# Refining a nanobody against a BrnT family toxin

The target is a BrnT family toxin from Curvibacter.

Target sequence: MVELEYDLLKNEANIRDRGLSYEWVRQFDFESSLIWQDTRQHYSEARYIALGLIGSRAHVVVYAETDRGIRVISFRKANHREQRRYEQETQSRNG

Starting nanobody, numbered sequentially along the chain: QVQLVESGGGLVQAGGSLRLSCAASGRTDGLILMGWFRQAQGKEREFVATILGALGITYYTNSVKGRFTISRDDATNTVYLQMNSLKPEDTAIYYCAAAPSYRPSGGPSPDHYDYWGQGTQVTVSS

Backbone model:
């Protein structure tokens, strides 16, 4: 089982600002997600962006790998463009 | 930009084991999906196994489940395929493949992978 780590203060801020706990990433469907490396900056460790579902709603998780799982760096609901991208990339590819 | 080199192929008796290695070099940061395909003489290239290195999630074609294990050493950007209980029908050229992204149902599709090795022959005699 992949373990989940995160900064407690960042989680508290995310709950306050977005109503989303990083703990909810445990319900995020990584297997059905689109995942790519975050290359927006030269980070000291590789960071990844996952666009995927919790229930029926798309979300975005930015994370890094740890020895035992992942560390959540940011977590939010997907915007309209990201939701459309997810739907196109996961459903129309098999048509 | 990215080169993949397979090694570890050879001739082995049925029931035996081999371990394939695939070393990635070049711009290897962000290769989050690495895997193995194989092509037997006269057949199309088929999916064997893939690993989503960021999460360690693995996928296998049904005929190798329980016998083959894919793994990755993130420090060296090397992926391995441990092949146990080998059968004559496992005889093929084994190709390493890599991609900088992942999508659902993309792992088994050769079209999803951007980079390919030259292949290593595995021959399983009865």
């Amino acid at each position: 089982m992949v373990e989940l780590e995160y900064d407690l203060l960042k989680n508290e801020a995310n709950i306050r600002d977005r109503g989303l706990s990083y703990e909810w990433v445990r319900q995020f469907d990584f297997e059905s997600s689109l995942i790519w490396q975050d290359t927006r900056q030269h980070y000291s460790e590789a960071r990844y962006i996952a666009l995927g579902l919790i229930g029926s709603r798309a979300h975005v998780v930015v994370y890094a790998e740890t020895d035992r799982g992942i560390r959540v760096i940011s977590f939010r609901k997907a915007n309209h463009r990201e939701q459309r991208r997810y739907e196109q990339e996961t459903q129309s590819r098999n048509g | 930009q990215v080169q993949l080199v397979e090694s570890g192929g050879g001739l082995v008796q049925a029931g035996g084991s081999l371990r394939l290695s695939c070393a990635a070099s070049g711009r290897t940061d962000g290769l989050i999906l690495m895997g193995w395909f194989r092509q037997a003489q006269g057949k199309e290239r088929e999916f064997v196994a893939t690993i989503l290195g960021a999460l360690g999630i693995t996928y296998y074609t049904n005929s190798v489940k329980g016998r083959f294990t894919i793994s990755r050493d993130d420090a060296t950007n090397t992926v391995y395929l441990q092949m146990n209980s080998l059968k004559p029908e496992d005889t093929a050229i084994y190709y390493c493949a890599a991609a900088p992204s992942y999508r659902p149902s993309g792992g088994p599709s050769p079209d999803h992978y951007d980079y390919w090795g030259q292949g290593t022959q595995v021959t399983v005699s009865s």

All structures and binding outcomes here are computed, and none has been checked by experiment.

## Step 1: G53M+A54V+L55P

The starting nanobody is the first template. In its CDR2, Gly53 grazes target Glu65, Ala54 touches Glu65 and hydrogen-bonds to it through the backbone, and Leu55 rests against target Phe30 and Ile70.

Together the replacements are predicted to strengthen binding greatly, and this becomes the template. Val54 nestles among target Tyr48, Tyr63 and Glu65, with a backbone hydrogen bond to Tyr63. Pro55 meets target Val2 and Phe30, while Met53 finds no lasting partner. Compact nonpolar groups plausibly suit this aromatic patch, though no single replacement can claim the gain.

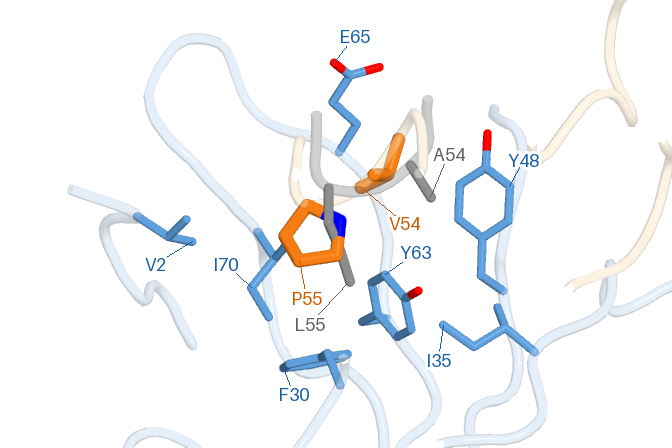
A54V and L55P near target Phe30, Tyr48 and Tyr63, with old side chains gray, new ones orange and target residues blue. The close-ups each come from a single predicted structure, whose polar contacts are dashed; the text follows the consensus of the predictions, so the two can differ.

## Step 2: I32G+Y102R+P104I

CDR1's Ile32 contacts target Ile35, Trp36 and Tyr48. In CDR3, Tyr102 lies along target Glu31, Ser33 and Ile35, hydrogen-bonding to the backbones of Glu31 and Ile35, and Pro104 touches target Ser32, Ser33 and Thr90.

The variant is a much poorer predicted binder and is dropped. Its placement is too uncertain to read contacts from. Removing nonpolar surface from two loops at once may be responsible.

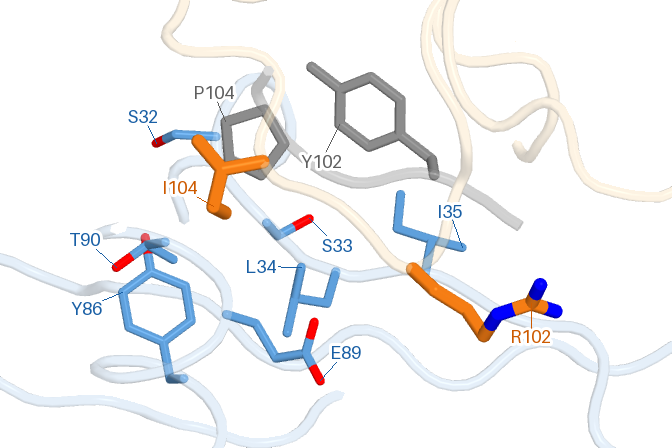
P104I and Y102R beside target Ser32, Ser33 and Ile35.

## Step 3: P55R

The template's Pro55 sits against target Val2 and Phe30 in CDR2.

The predicted effect is strongly negative, so proline stays. Arg55 reaches the same partners, but neighboring Val54 shifts toward Phe30, losing target Tyr48, Glu65 and its hydrogen bond to Tyr63. A new backbone bond from binder Asp29 to Tyr48 does not compensate. Proline's rigid ring probably helps position Val54.

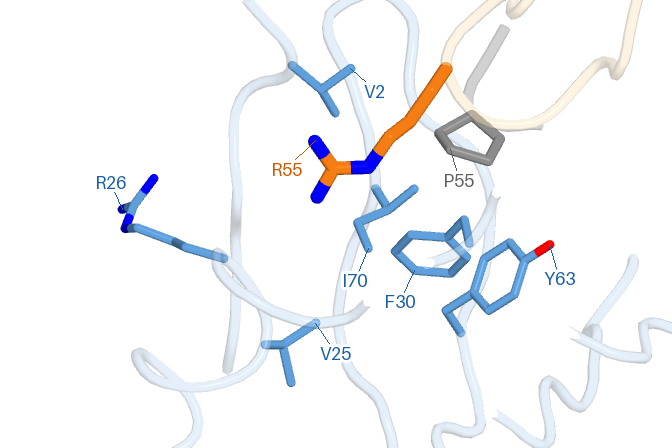
P55R near target Val2, Phe30 and Tyr63.

## Step 4: D29N+P55Y

CDR1's Asp29 only skims target Gln37, Ala46 and Tyr48, while Pro55 contacts target Val2 and Phe30.

This pair is predicted to weaken binding sharply and is discarded. No reliable binding arrangement emerges. Given step 3, losing proline is the likelier cause, although removing the Asp29 charge may contribute.

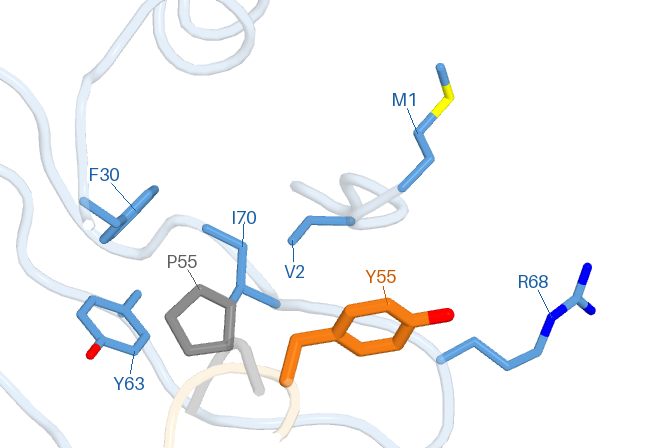
P55Y near target Val2, Phe30 and Ile70.

## Step 5: I32V+P104G

The binder's Ile32 lies against target Ile35, Trp36 and Tyr48, and its Pro104 against target Ser32, Ser33 and Thr90.

The result is a better predicted binder and becomes the template. Val32 keeps Trp36 and Tyr48, and Gly104 forms a backbone-to-backbone hydrogen bond with Ser33. Binder Leu31 gains a backbone bond to target Gln37, while Ile57 slips off target Glu31. Glycine supplies the amide hydrogen that proline lacks, which may explain the gain, though I32V could share the credit.

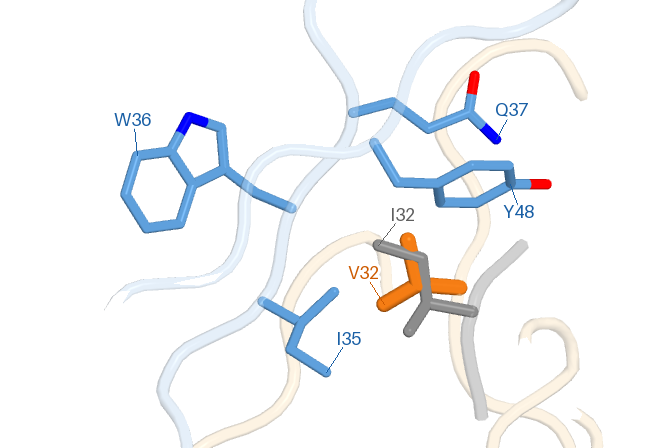
I32V beside target Ile35, Trp36 and Tyr48.

## Step 6: D29T+L31T+G104S

In CDR1, Asp29 brushes target Gln37 and Thr39, and Leu31's backbone bonds to Gln37. CDR3's Gly104 pairs with the backbone of target Ser33.

Predicted binding weakens greatly, and the template stands. Thr29 stays peripheral, Thr31 has no stable contact, and Ser104 touches target Ser32 without the Ser33 bond. Either lost hydrogen bond could contribute.

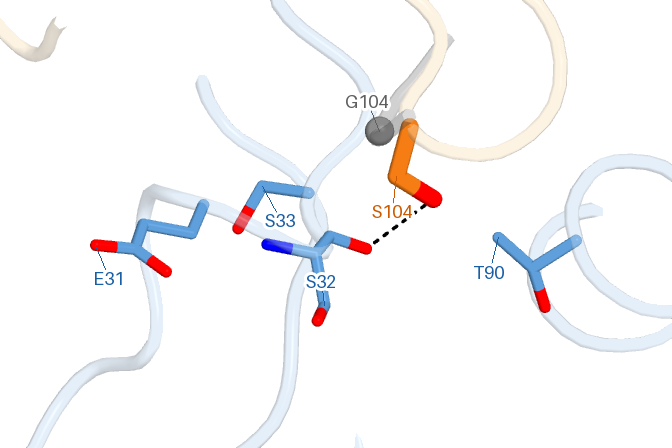
G104S near target Ser32 and Ser33.

## Step 7: L52N

CDR2's Leu52 leans on target Ile35.

This single replacement has a large negative predicted effect and is rejected. Asn52 hardly reaches Ile35, and binder Leu31 loses its bond to target Gln37. A polar amide is probably a poor neighbor for isoleucine, which offers its side chain no hydrogen bond.

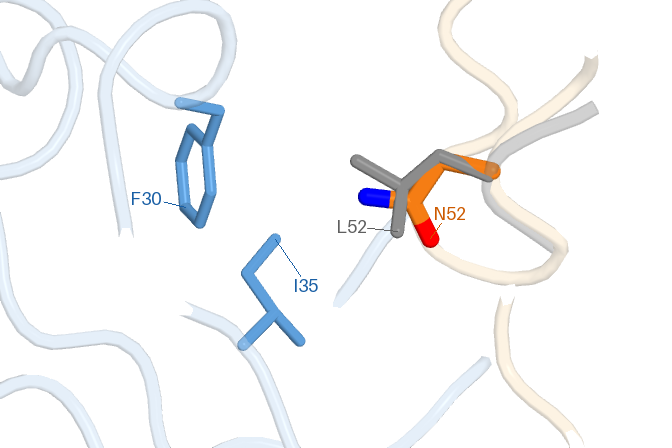
L52N beside target Phe30 and Ile35.

## Step 8: G30Q+Y102L

CDR1's Gly30 grazes target Gln37 and Thr39. CDR3's Tyr102 contacts target Glu31 and Ile35 and hydrogen-bonds to both backbones.

The variant is a far poorer predicted binder, leaving the template unchanged. Gln30 adds little. Leu102 touches target Ser33 and Ile35 and keeps the Ile35 bond, but has no hydroxyl to reach Glu31. That loss is a plausible cause, although Y102L is not tested alone.

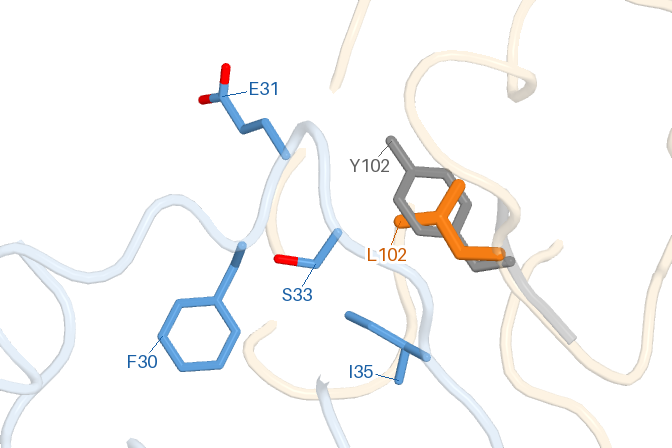
Y102L near target Glu31, Ser33 and Ile35.

## Step 9: S101I

Ser101, in CDR3, makes only glancing contact with target Ile35.

The replacement is predicted to strengthen binding and enters the template. Ile101 settles against target Leu34, and binder Arg103 now touches that leucine too. The gain probably comes from covering a hydrophobic strand residue that serine leaves unused.

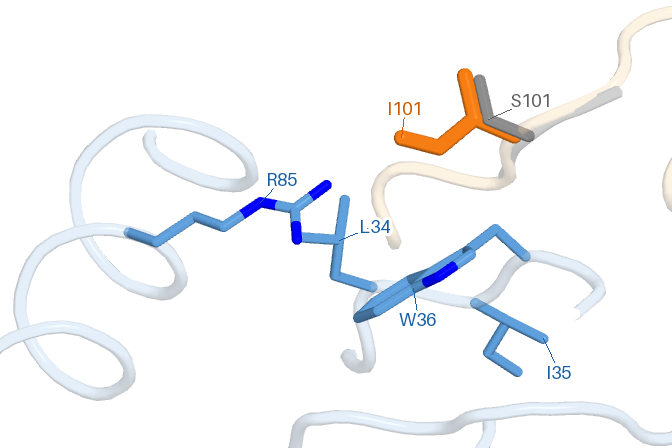
S101I beside target Leu34, Ile35 and Trp36.

## Step 10: Y102L+G104L

The binder's Tyr102 spans target Glu31, Ser33 and Ile35, bonding to the Glu31 and Ile35 backbones, while Gly104 bonds to Ser33.

The predicted effect is heavily negative, and neither replacement is kept. Leu104 retains the Ser33 bond and adds contacts with target Tyr86, Glu89 and Thr90. However, Leu102 holds only Ile35, and binder Leu31 releases target Gln37. The extra contact apparently cannot offset these losses, or itself crowds the loop.

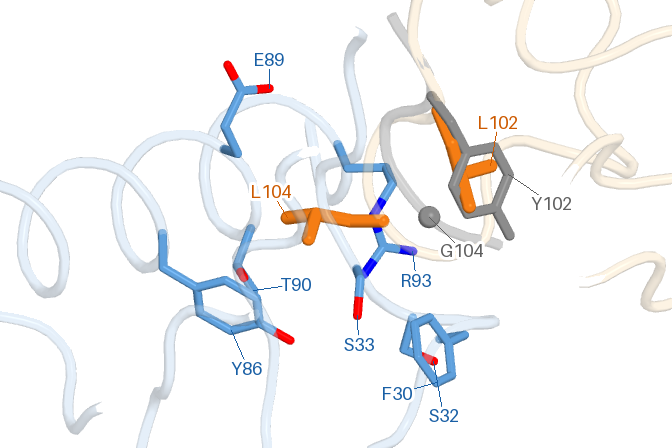
G104L and Y102L near target Ser33, Tyr86, Glu89 and Thr90.

## Step 11: Y59M+I101V

CDR2's Tyr59 rests on target Glu31, and CDR3's Ile101 on target Leu34.

Predicted binding is essentially unchanged, so the template stays. Met59 and Val101 only brush those partners, and binder Pro55 leaves target Val2 as Ile57 gains target Phe30. Both positions seem to tolerate a smaller nonpolar residue, perhaps helped by that new contact.

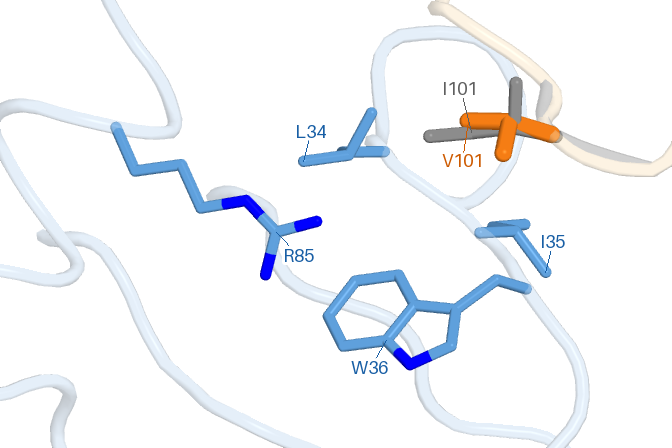
I101V near target Leu34, Ile35 and Trp36.

## Step 12: G104N

The binder's Gly104 hydrogen-bonds to target Ser33, backbone to backbone.

Asparagine is predicted to weaken binding severely, and glycine remains. Asn104 keeps the bond and adds contact with target Ser32 and Thr90, so the contacts do not explain the drop. With the serine and leucine variants also faring badly, the loop may favor glycine's small size or backbone freedom.

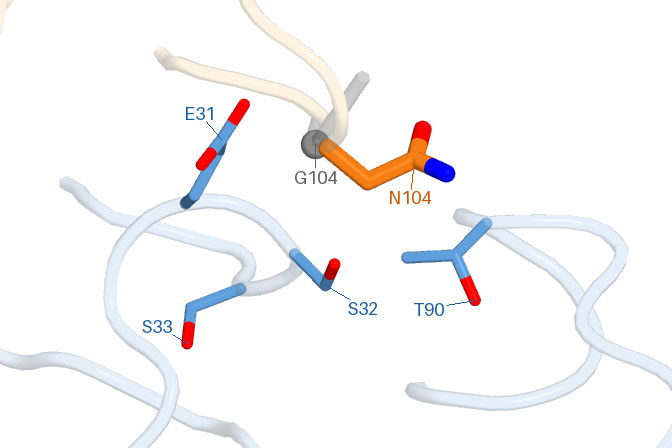
G104N beside target Ser32, Ser33 and Thr90.

## Step 13: V54H+S105H

CDR2's Val54 contacts target Tyr48, Tyr63 and Glu65, with a backbone bond to Tyr63. CDR3's Ser105 pairs with the backbone of target Glu31.

The predicted effect is neutral, and the template is retained. Both backbone bonds survive. His54 adds hydrogen bonds to Tyr48 and Glu65, and His105 to the backbone of target Thr90. Meanwhile binder Leu31 loses target Gln37, and Pro55 trades target Phe30 for Ile70. These shifts, and the cost of stripping water from polar groups, may cancel the gains.

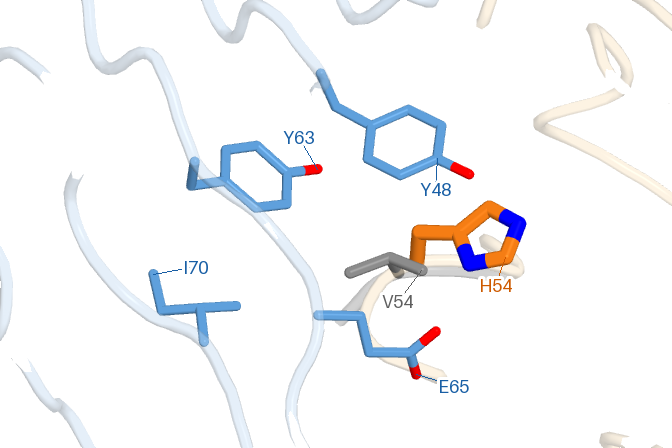
V54H among target Tyr48, Tyr63 and Glu65.

## Step 14: G30Y+L52F+I101V

The binder's Gly30 skims target Gln37 and Thr39, Leu52 touches target Ile35, and Ile101 touches target Leu34.

This is a much poorer predicted binder and is set aside. Tyr30 reaches Thr39 and Phe52 keeps Ile35, but Val101 loosens and binder Leu31 loses its Gln37 bond. Since I101V is tolerated in step 11, suspicion falls on the two bulky rings.

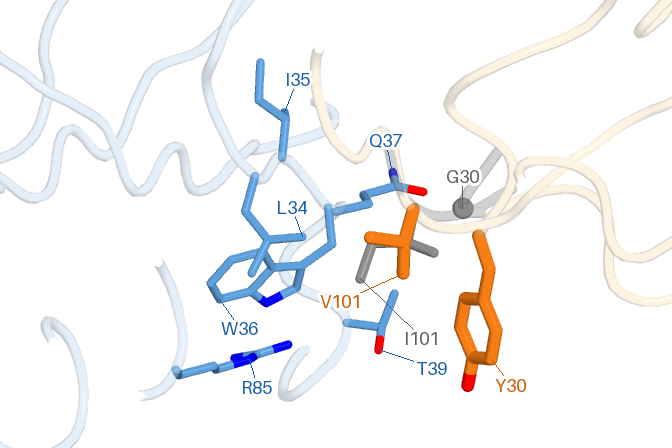
I101V and G30Y near target Leu34, Gln37 and Thr39.

## Step 15: L52F+I57R

In CDR2, Leu52 contacts target Ile35, while Ile57 lightly touches target Phe30 and Glu31.

The pair is predicted to weaken binding greatly and is not adopted. Phe52 still meets Ile35, and Arg57 forms no salt bridge with Glu31. Binder Leu31 loses target Gln37, and Tyr59 loses Glu31. Phe52 is shared with step 14, suggesting that it is too bulky, though neither step isolates it.

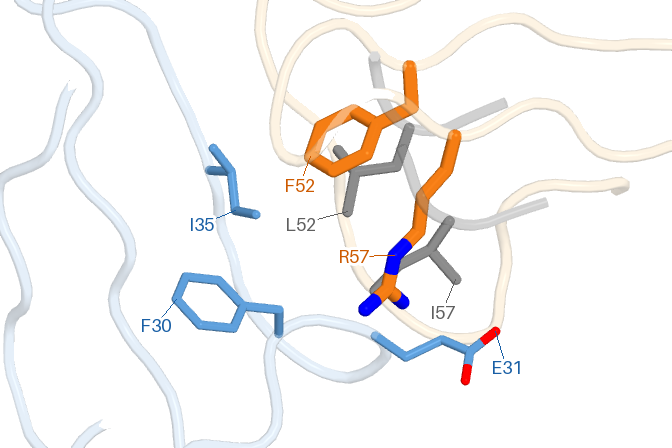
I57R and L52F near target Phe30, Glu31 and Ile35.

## Step 16: L52V

The template's Leu52 lies against target Ile35 in CDR2.

The variant is a comparable predicted binder, and leucine stays. Val52 scarcely reaches Ile35, while binder Ile57 gains target Phe30 and Tyr59 leaves target Glu31. Asparagine loosens the same contact in step 7 and fares far worse, so nonpolar character probably matters more than close contact.

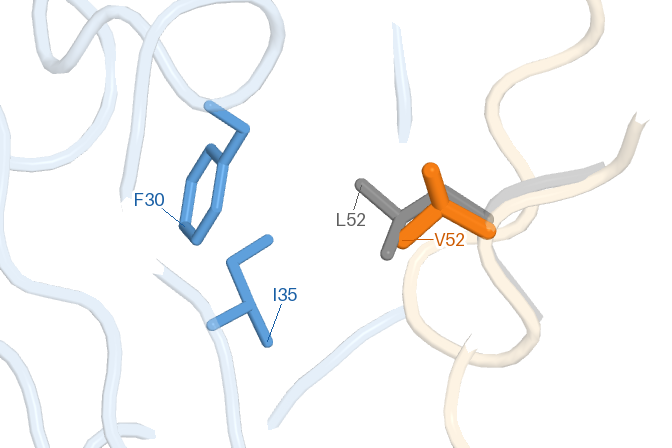
L52V beside target Phe30 and Ile35.

## Step 17: L31M+P100I+I101T

CDR1's Leu31 bonds through its backbone to target Gln37. In CDR3, Pro100 grazes target Ile35, Trp36 and Gln37, and Ile101 contacts target Leu34.

Predicted binding holds about level, and the template is kept. Met31 loses the Gln37 bond, which therefore seems dispensable. Ile100 remains marginal, and Thr101 still touches Leu34, perhaps because it shares isoleucine's branched shape.

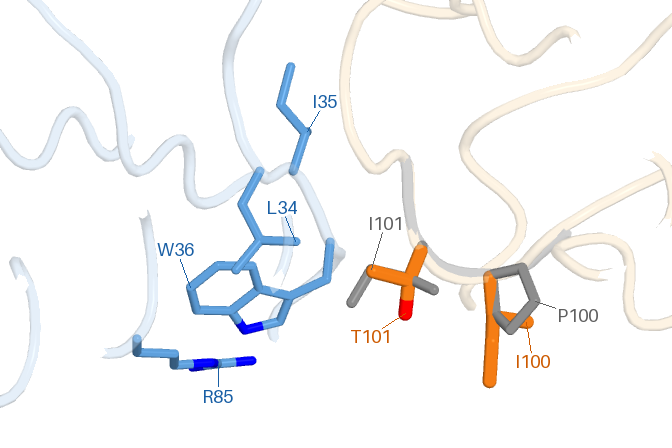
I101T and P100I near target Leu34, Ile35 and Trp36.

## Step 18: R103I

CDR3's Arg103 lies against target Leu34 and forms a salt bridge with Glu89, on a target helix.

The predicted effect is negative, so arginine stays. Ile103 retains Leu34 but cannot pair with Glu89, and binder Ile101 loses its own Leu34 contact. Arginine likely suits this spot because its long stem covers the leucine while its charged tip reaches the glutamate.

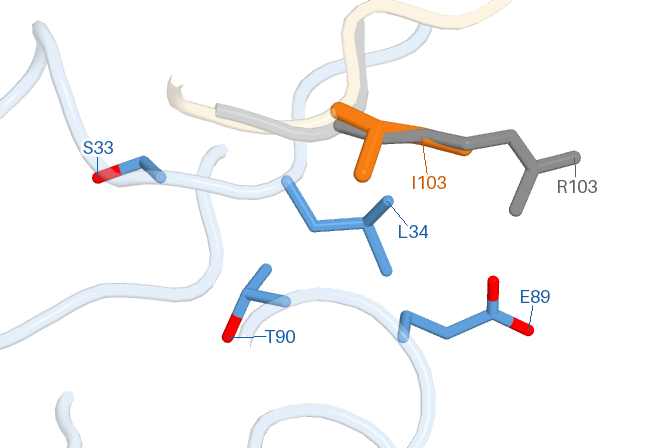
R103I between target Leu34 and Glu89.

## The resulting design

The best design is the template from step 9, carrying I32V+G53M+A54V+L55P+S101I+P104G. It is a far better predicted binder than the start, with a confidently modelled interface.

Final sequence: QVQLVESGGGLVQAGGSLRLSCAASGRTDGLVLMGWFRQAQGKEREFVATILMVPGITYYTNSVKGRFTISRDDATNTVYLQMNSLKPEDTAIYYCAAAPIYRGSGGPSPDHYDYWGQGTQVTVSS

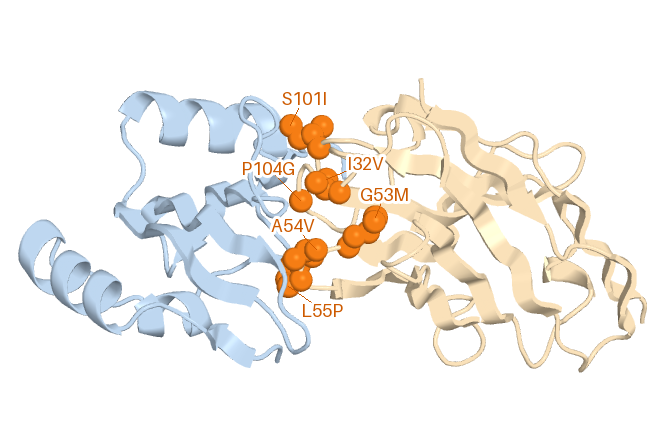
The final complex, with the target pale blue, the binder pale orange and side chains that differ from the start as orange spheres.

## What this target wants

The predictions favor a CDR3 that hydrogen-bonds along the target backbone at Glu31, Ser33 and Ile35, through binder positions 105, 104 and 102. They prefer tyrosine at 102, whose hydroxyl also reaches Glu31, and glycine at 104. Target Leu34 suits a branched residue at 101, such as isoleucine, and arginine at 103, which also pairs with target Glu89.

In CDR2, they favor a modest aliphatic residue at 52 beside target Ile35, valine or histidine at 54 by target Tyr48 and Tyr63, and proline at 55 against target Val2 and Phe30. In CDR1, valine at 32 suits target Trp36 and Tyr48.

They argue against asparagine at 52, arginine at 55, and replacing Tyr102, Arg103 or Gly104. Evidence from combined replacements also discourages large residues at 30, phenylalanine at 52 and tyrosine at 55. Added contacts alone do not ensure stronger predicted binding.